How a Nanobody Meets a UspA Domain: Worked Questions on Binder Mutations

The target is a UspA domain-containing protein from Burkholderiales, a member of the universal stress protein family. The binder is a nanobody, which meets it mainly through three loops, CDR1, CDR2 and CDR3. Every structure and every binding outcome here is a computer prediction; none has been measured. Residues are numbered sequentially along each chain.

Target sequence: MTRILVPIEPEEPARTRSAIEQVVRMRRSDRVTVRLLRVQPKVSGHVAMLFSARELLELQLEAGAEDLQYAQRLLDLAGVPYASTVLVGRTAETIAMAARDYGCDRIVFGRDEPGLAGRIFGSLAQQVRQHLGASGDPQVIGS

Starting binder sequence: QVQLQESGGGLVQAGGSLRLSCAASGNVSSLNVMGWYRQAPGKEREFVAAIRRSGRTNYADSVKGRFTISRDNAKNTVYLQMNSLKPEDTAVYYCASLLGPYWGQGTQVTVSS

Folding the sequences together gives this model.
């Protein structure tokens, strides 16, 4: 049973589709479990001061749930069962932490068009690899 | 990414009313929590009101009972109905997507005594 984490970036729908297609292909050849993850970024200090900590968390969890809907629809159409999780934090660090906490074997990022932005800022996949360290576990797939 | 365009500002006498509009476009989840801020000359930008896609609202104490925030999700448009306006309501009003945050360019509201 391969435990797969799929981090979702809602501004990147083509990347999301690519990641889901990869997971569907993996399910054809192996038994897999699928967990979708959205990491909501921390808000600026002045926004955080407008709401109680509880109220702000509610708002971010609601937005994160909406962020996952496209990926959920793709998996529903493919008949693939999944779990969903929304966390708040620094994106790459939180993805790495979640992969360890859930005991994931693989983190699947999709592909987008190759571009200078990925090289200048480093891809999210590469940033997550850096947070995981040299162990190579879990395996990070995609760019 | 998110674009916000305010309209409806202007000059109004104290006790009057004004309705602001904010047309929004961009990623749908970025528009989950929309709101209004204002900034008077020489003062910090302050929160006025917020509305979730669900319709749940939050208001600053200074505007409760006088201002009403609403939204039309089909049009991605947010409104601020301002009644019983006072000179201290004079400010540039900014539409915002709060979880970004993203800001509009602002619209001037001037309340004369």
């Amino acid at each position: 049973m391969t435990r797969i984490l799929v981090p979702i970036e809602p501004e990147e729908p083509a990347r999301t589709r690519s990641a889901i297609e990869q997971v569907v292909r993996m399910r054809r050849s192996d038994r897999v479990t699928v967990r979708l993850l959205r990491v909501q970024p921390k808000v600026s200090g002045h926004v955080a001061m407008l709401f109680s900590a509880r109220e702000l968390l509610e708002l971010q969890l609601e937005a994160g749930a909406e962020d996952l809907q496209y990926a959920q629809r793709l998996l529903d159409l493919a008949g693939v069962p999944y779990a969903s999780t929304v966390l708040v934090g620094r994106t790459a660090e939180t993805i790495a932490m979640a992969a360890r906490d859930y005991g994931c074997d693989r983190i699947v990022f999709g592909r987008d068009e190759p571009g200078l932005a990925g090289r200048i800022f480093g891809s999210l996949a590469q940033q997550v690899r850096q947070h995981l360290g040299a162990s190579g576990d879990p395996q990070v797939i995609g760019s | 990414q998110v674009q916000l365009q305010e309209s409806g500002g202007g000059l109004v006498q104290a006790g009057g009313s004004l309705r602001l509009s904010c047309a929004a476009s961009g990623n749908v989840s970025s528009l989950n929590v929309m709101g209004w801020y204002r900034q008077a000359p020489g003062k910090e930008r302050e929160f006025v009101a917020a509305i979730r896609r669900s319709g749940r609202t939050n208001y600053a104490d200074s505007v409760k009972g006088r201002f009403t925030i609403s939204r039309d999700n089909a049009k991605n448009t947010v409104y601020l109905q301002m009644n019983s306006l006072k000179p201290e309501d004079t400010a540039v009003y900014y539409c915002a997507s709060l979880l970004g945050p993203y800001w509009g360019q602002g619209t001037q509201v001037t309340v004369s005594s």

In the starting model, CDR1 lies along an acidic stretch of the target: Ser29 hydrogen-bonds to target Asp67, and Asn32 packs against Ala63 and Glu66. In CDR2, Arg52 and Arg56 form salt bridges with target Glu58, and Arg53 forms one with Glu66. Framework Phe47 rests on target Leu50, and CDR3 Leu98 on Phe51. This design is the first template. Each variant is built on the current template and compared with it, and takes its place only if predicted to bind better.

Do the mutations Asn32 to Phe and Arg53 to Gly strengthen how the binder holds onto the target?

No, predicted binding stays roughly where it was, and the template is unchanged. Asn32, in CDR1, packs on target Ala63 and Glu66; Phe32 packs on Glu62 and Ala63. In CDR2, Gly53 gives up Arg53's salt bridge with Glu66, while binder Val28 newly packs on that glutamate. The added nonpolar contact may offset the lost charge pair.

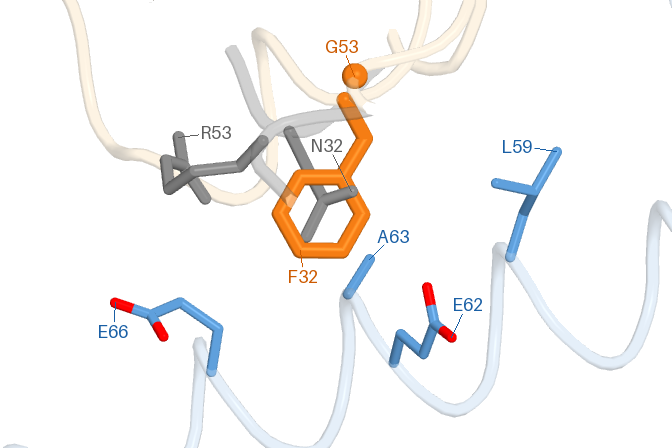
Asn32 to Phe and Arg53 to Gly near target Leu59, Glu62, Ala63 and Glu66; old side chains are gray, new ones orange, target residues blue. These views use one predicted model apiece and draw its polar contacts as dashes; the description keeps to bonds found in a majority of the models.

True or false: the variant with Leu99 to Gly and Pro101 to Asp would outperform the template in binding the target.

False, it is predicted to underperform by a wide margin, so the template stays. Both residues are in CDR3. Leu99 lightly touches target Gln40, Val43, Leu59, Gln60 and Ala63, while Pro101 has no steady contact. The variant's modelled pose is too uncertain to read new contacts from. Glycine removes a nonpolar side chain, a plausible cost, but the two mutations are not separated.

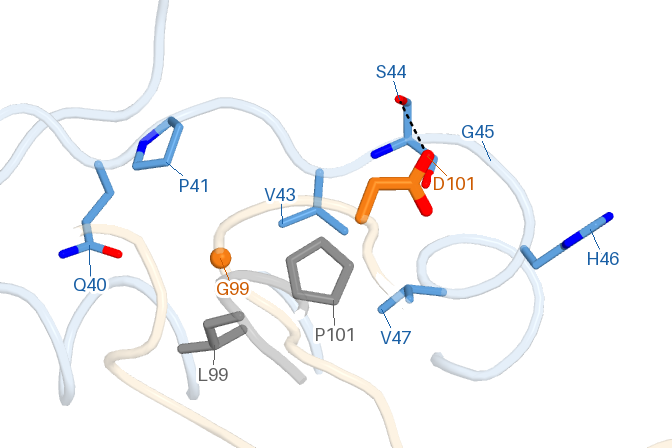
Leu99 to Gly and Pro101 to Asp near target Gln40, Pro41, Val43, Ser44, Gly45, His46 and Val47.

Had the designers chosen Arg56 to Leu with Leu99 to Ser, would the binder have held onto the target more firmly?

No, far less firmly, according to the prediction; the template remains. Arg56, in CDR2, forms a salt bridge with target Glu58, which leucine cannot do. Leu99 makes the same light contacts as before. With no reliable placement for the variant, its new contacts are unknown. Serine is smaller and more polar than leucine, which may suit the nonpolar neighbors Val43 and Leu59 less well.

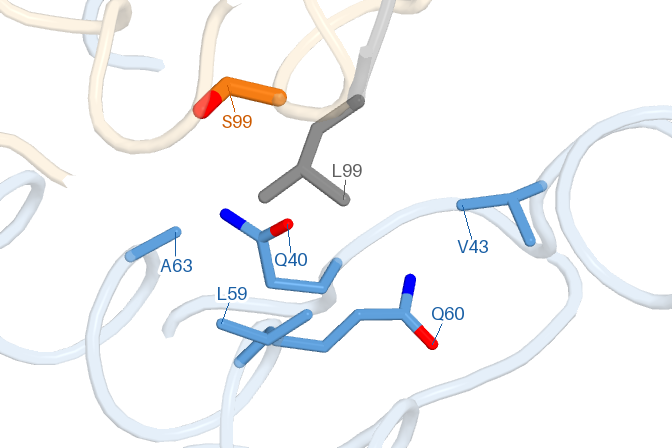
Leu99 to Ser near target Gln40, Val43, Leu59, Gln60 and Ala63.

Describe the predicted binding consequence of Arg56 to Ile with Gly100 to Met.

Improvement. Ile56 loses the salt bridge with target Glu58 and finds no steady contact, but Met100, in CDR3, packs on Pro41, where Gly100 touched nothing steadily. Framework Tyr37 gains a hydrogen bond to target His46, and Phe47 packs on that histidine, while Leu98 leaves Phe51. Methionine's added nonpolar surface probably helps. Ile56 and Met100 now enter the template.

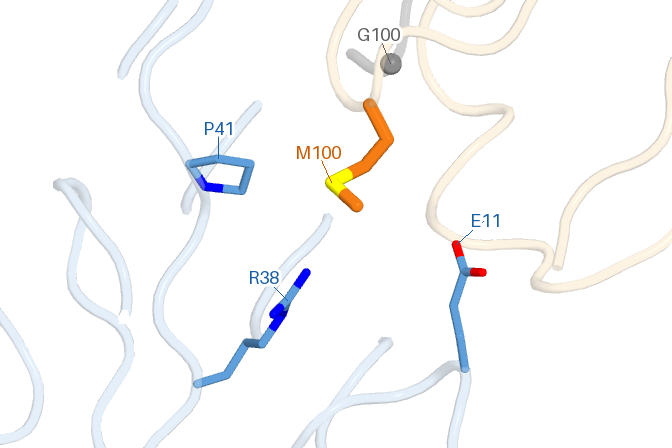
Gly100 to Met near target Glu11, Arg38 and Pro41.

Determine whether predicted binding rises after Ser29 to Arg and Leu98 to Trp.

No, it falls steeply, and the template is kept. Arg29 still packs on target Ala63 but trades Ser29's hydrogen bond to Asp67 for a salt bridge with Glu66. Trp98 still packs on Val47, as Leu98 did. The whole pose shifts, however: Val33 moves from Leu59 to Leu50, Arg52 gains contacts with Leu50, and Tyr37 loses His46. Tryptophan's bulk may contribute to the shift.

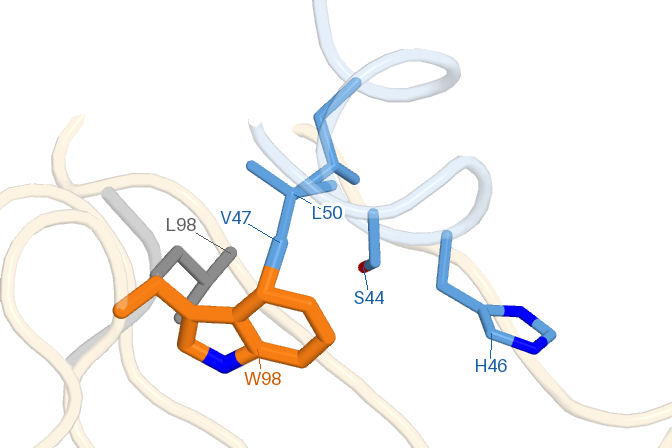
Leu98 to Trp near target Ser44, His46, Val47 and Leu50.

Do Arg53 to Phe and Leu98 to Tyr strengthen how the binder holds onto the target?

No, predicted binding gets much weaker, and the template stands. Arg53 has a salt bridge with target Glu66, and Leu98 packs on Val47. The replacements have no trustworthy modelled position, so their contacts cannot be described. Tyrosine is bulkier and more polar than leucine, which may fit poorly beside Val47, though Phe53 could also be responsible.

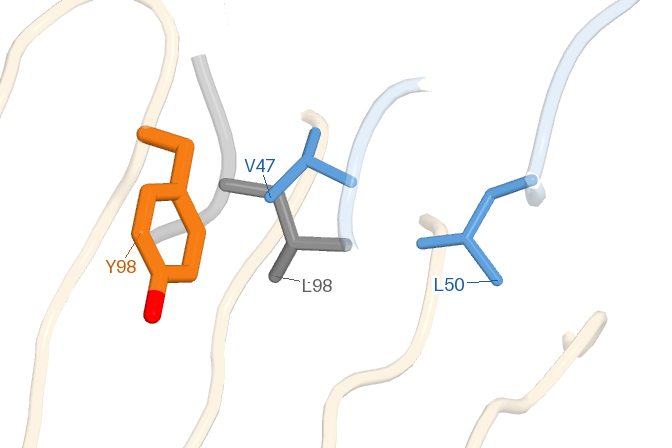
Leu98 to Tyr near target Val47 and Leu50.

True or false: the variant with Arg52 to Ser and Arg53 to Ile would outperform the template in binding the target.

True, it is predicted to outperform it. In CDR2, Arg52 packs on target Phe51 and Leu59 and forms a salt bridge with Glu55; Ser52 keeps only Leu59. Ile53 grazes Leu59 and Glu62, without Arg53's salt bridge to Glu66. Meanwhile Ile56 now packs on Phe51 and Glu55, though Leu99 leaves Leu59. The smaller serine may give Ile56 room to settle. Ser52 and Ile53 join the template.

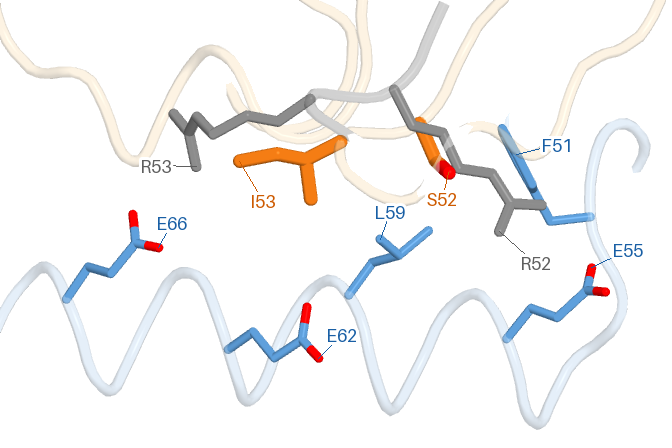
Arg52 to Ser and Arg53 to Ile near target Phe51, Glu55, Leu59, Glu62 and Glu66.

Had the designers chosen Ile53 to Pro with Tyr102 to Trp, would the binder have held onto the target more firmly?

No, it is expected to hold far less firmly, and the template does not change. Ile53 only brushes target Leu59 and Glu62, whereas Tyr102, in CDR3, hydrogen-bonds to Glu11. The model does not settle on a pose for the variant. Tryptophan lacks tyrosine's hydroxyl, so the link to Glu11 may suffer, but proline's stiffness in CDR2 could matter as well.

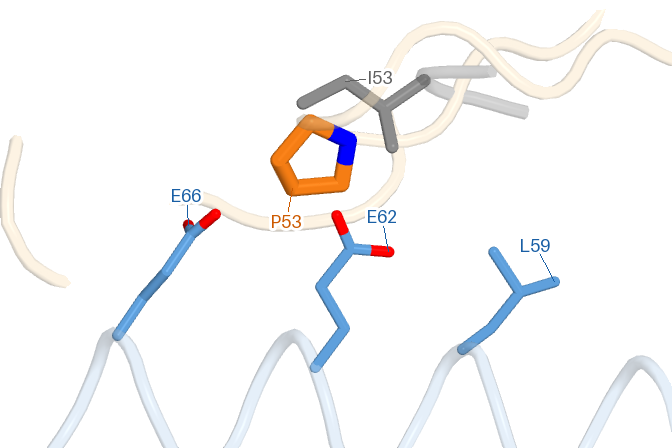
Ile53 to Pro near target Leu59, Glu62 and Glu66.

Describe the predicted binding consequence of Val33 to Ala with Ser54 to Ala.

Improvement. In CDR1, Val33 packs on target Phe51 and Leu59; Ala33 keeps Phe51 alone. Position 54, in CDR2, has no steady contact before or after. Around them, Asn32's side chain gains a hydrogen bond to the backbone of Leu59, and Leu99 packs on Leu59, while Ile56 leaves Phe51. The smaller Ala33 may free space at Leu59. Ala33 and Ala54 are carried forward.

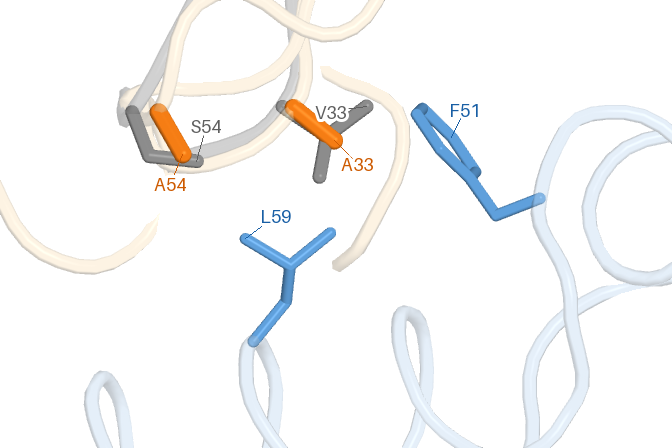
Val33 to Ala and Ser54 to Ala near target Phe51 and Leu59.

Determine whether predicted binding rises after Ser29 to Lys and Ala33 to Pro.

No, it falls sharply, leaving the template in place. Ser29 packs on target Ala63 and Glu66 and hydrogen-bonds to Asp67; Ala33 packs on Phe51. No dependable contacts can be read for the replacements. Lysine's positive charge should suit the acidic surroundings, so charge alone does not explain the drop. Proline restricts the backbone and may disturb CDR1.

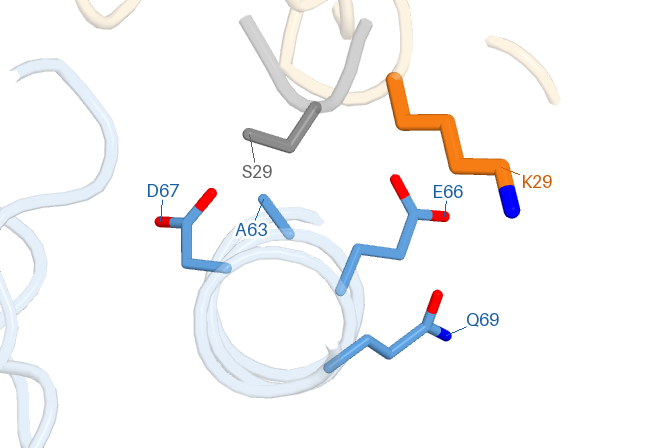
Ser29 to Lys, with the variant laid onto the earlier design's pose, near target Ala63, Glu66, Asp67 and Gln69.

Do Asn27 to Tyr and Val28 to Arg strengthen how the binder holds onto the target?

No, binding is predicted to stay about level, and neither mutation is kept. In CDR1, Asn27 lightly touches target Pro10, Glu11 and Asp67; Tyr27 packs firmly on Pro10 and Glu11. Arg28 merely grazes Glu66, just as Val28 did. Gln1's backbone hydrogen bond to Glu11 and Asn32's bond to the backbone of Leu59 disappear. Tyrosine's larger contact surface may compensate for these losses.

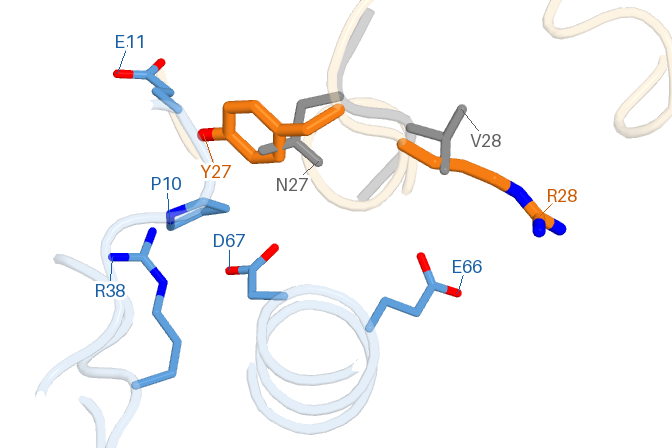
Asn27 to Tyr and Val28 to Arg near target Pro10, Glu11, Arg38, Glu66 and Asp67.

True or false: the variant with Asn32 to Leu and Ser52 to Gly would outperform the template in binding the target.

False, it is predicted to underperform badly, and the template persists. Asn32's side chain hydrogen-bonds to the backbone of target Leu59, and Ser52 packs on Phe51 and Leu59. The variant yields no clear binding arrangement. Glycine takes away the side chain that Ser52 rests on those nonpolar residues, which may hurt, but Leu32 cannot be ruled out as the cause.

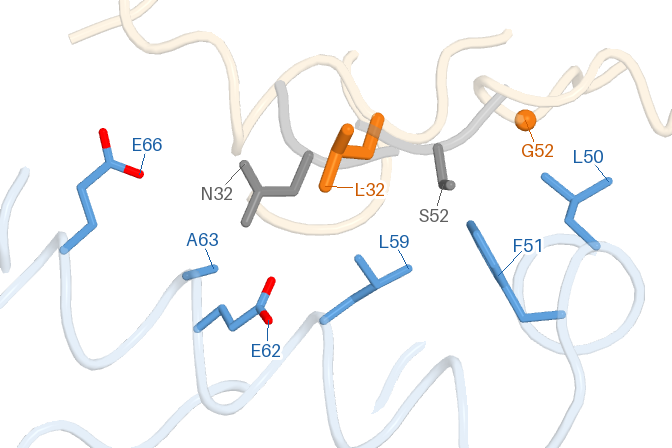
Asn32 to Leu and Ser52 to Gly near target Leu50, Phe51, Leu59, Glu62, Ala63 and Glu66.

Had the designers chosen Ser29 to Phe with Ser52 to Asp, would the binder have held onto the target more firmly?

No, much less firmly by prediction, so the template is retained. Ser29 packs on target Ala63 and Glu66 and hydrogen-bonds to Asp67, while Ser52 packs on Phe51 and Leu59. Where the new side chains would lie is unclear. Aspartate would bring a negative charge to nonpolar neighbors, a likely handicap, though Phe29 also gives up a polar side chain beside Asp67.

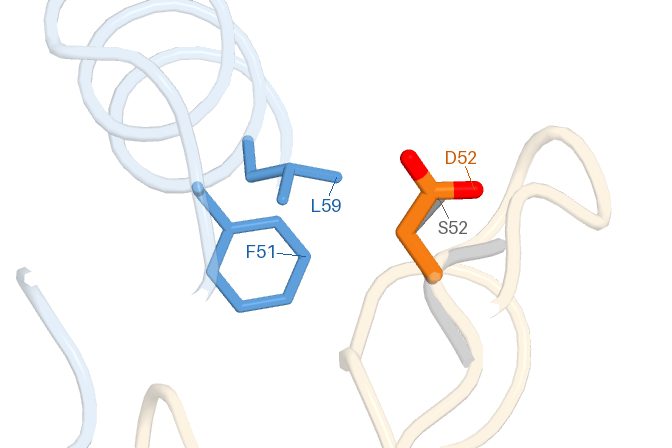
Ser52 to Asp near target Phe51 and Leu59.

Describe the predicted binding consequence of Ser30 to Leu with Tyr102 to Phe.

Decline, and a large one; the template holds its place. Ser30, in CDR1, has no steady contact, whereas Tyr102 hydrogen-bonds to target Glu11. The variant's pose is not predicted with confidence. Phenylalanine keeps the aromatic ring but lacks the hydroxyl, so losing the bond to Glu11 is a plausible reason. The effect of Leu30 remains unseparated.

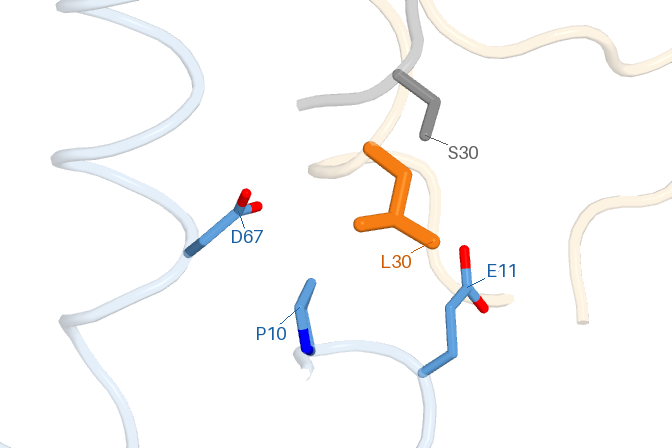
Ser30 to Leu, with the variant laid onto the earlier design's pose, near target Pro10, Glu11 and Asp67.

Determine whether predicted binding rises after Val28 to Pro and Asn32 to Ala.

Yes, it rises. In CDR1, Val28 only grazes target Glu66, while Pro28 packs on Glu66 and Asp67. Ala32 lightly touches Leu59 and Ala63, without Asn32's hydrogen bond to Leu59's backbone. Asn27 now packs on Pro10 and hydrogen-bonds to Asp67, and Ser29 gains a hydrogen bond to Gln40 while leaving Ala63 and Glu66. Gln1 loses its bond to Glu11. Proline's rigidity may favor this loop arrangement. Pro28 and Ala32 become part of the template.

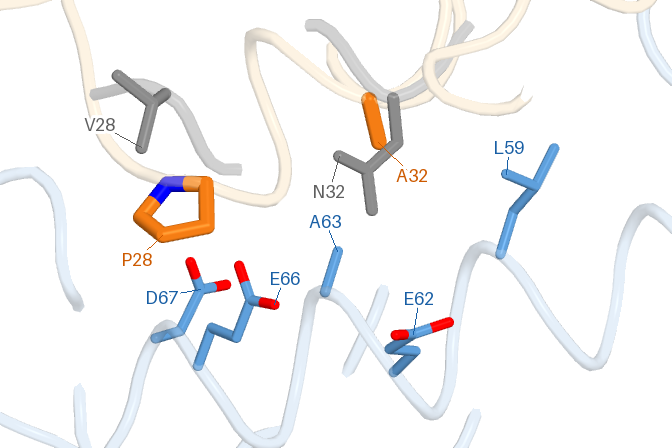
Asn32 to Ala and Val28 to Pro near target Leu59, Glu62, Ala63, Glu66 and Asp67.

Do Ser29 to Leu and Tyr102 to Leu strengthen how the binder holds onto the target?

No, predicted binding becomes far weaker, and the template is untouched. Ser29 hydrogen-bonds to target Gln40 and Asp67; Leu29 instead packs on Glu62 and Ala63. Leu102 has no steady contact, where Tyr102 bonded to Glu11. The pose shifts, and Asn27 exchanges Pro10 and Asp67 for a hydrogen bond to Glu66. Leucine's side chain cannot hydrogen-bond, which may explain much of the loss.

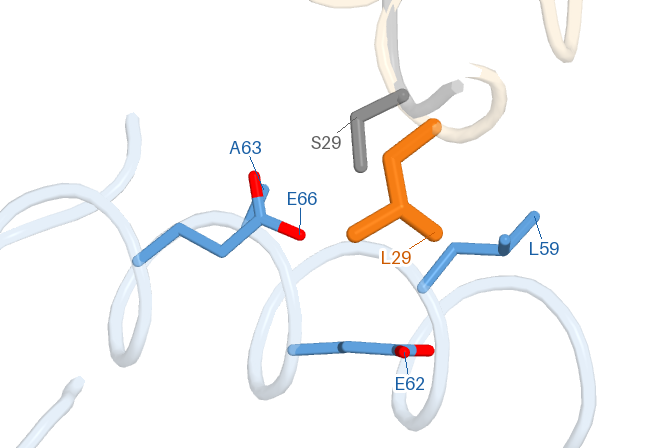
Ser29 to Leu, with the old binder laid onto the new pose, near target Leu59, Glu62, Ala63 and Glu66.

True or false: the variant with Asn27 to Arg and Leu98 to Phe would outperform the template in binding the target.

False, it is predicted to underperform heavily, and neither mutation is adopted. Asn27 packs on target Pro10 and Asp67 and hydrogen-bonds to Asp67; Arg27 turns to Glu66, bonding to its backbone. Phe98 keeps Val47 but loses Leu98's contact with Phe51. As the pose shifts, Pro28 leaves Glu66 and Asp67, and Ser29 leaves Gln40. Phenylalanine's larger, rigid ring may fit less well than leucine.

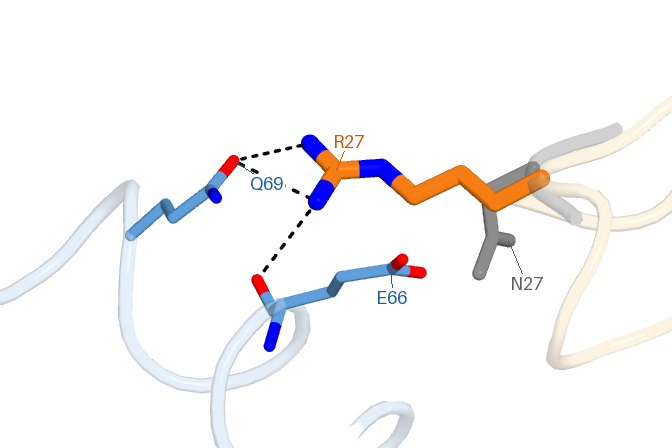
Asn27 to Arg, with the old binder laid onto the new pose, near target Glu66 and Gln69.

The best design overall is therefore the template carrying Pro28, Ala32, Ala33, Ser52, Ile53, Ala54, Ile56 and Met100, predicted to bind far better than the starting design.

Final binder sequence: QVQLQESGGGLVQAGGSLRLSCAASGNPSSLAAMGWYRQAPGKEREFVAAISIAGITNYADSVKGRFTISRDNAKNTVYLQMNSLKPEDTAVYYCASLLMPYWGQGTQVTVSS

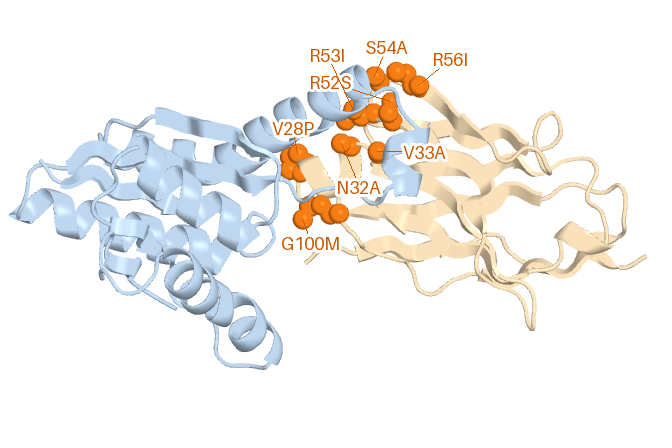
The whole final complex, target pale blue and binder pale orange, with side chains that differ from the start as orange spheres.

What does this target want from a binder? At its acidic edge, the predictions favor a small, polar CDR1: Asn27 and Ser29 hydrogen-bond to target Asp67, and Ser29 also reaches Gln40, while Pro28 packs alongside. Arginine, lysine, phenylalanine and leucine at position 29 all came with large predicted losses, though always beside another mutation.

Around target Val47, Leu50, Phe51 and Leu59, they favor modest nonpolar side chains in close contact. Leu98 is best left alone, since tryptophan, tyrosine and phenylalanine each accompanied a steep decline. Leu99 likewise looks worth keeping over glycine or serine. Ala33 and Ser52 suit the tight space near Phe51; proline at 33, and glycine or aspartate at 52, appeared only in poor variants. Ile56 and Met100 arrived together, so their credit is shared.

At target Glu11, Tyr102 appears valuable for its hydrogen bond: tryptophan, phenylalanine and leucine all coincided with large losses. Salt bridges from CDR2, by contrast, seem dispensable, as the arginines at 52, 53 and 56 were all replaced in improving variants. The predictions therefore favor close fit and well-placed hydrogen bonds over added charge or bulk, with the caution that paired mutations leave individual effects uncertain.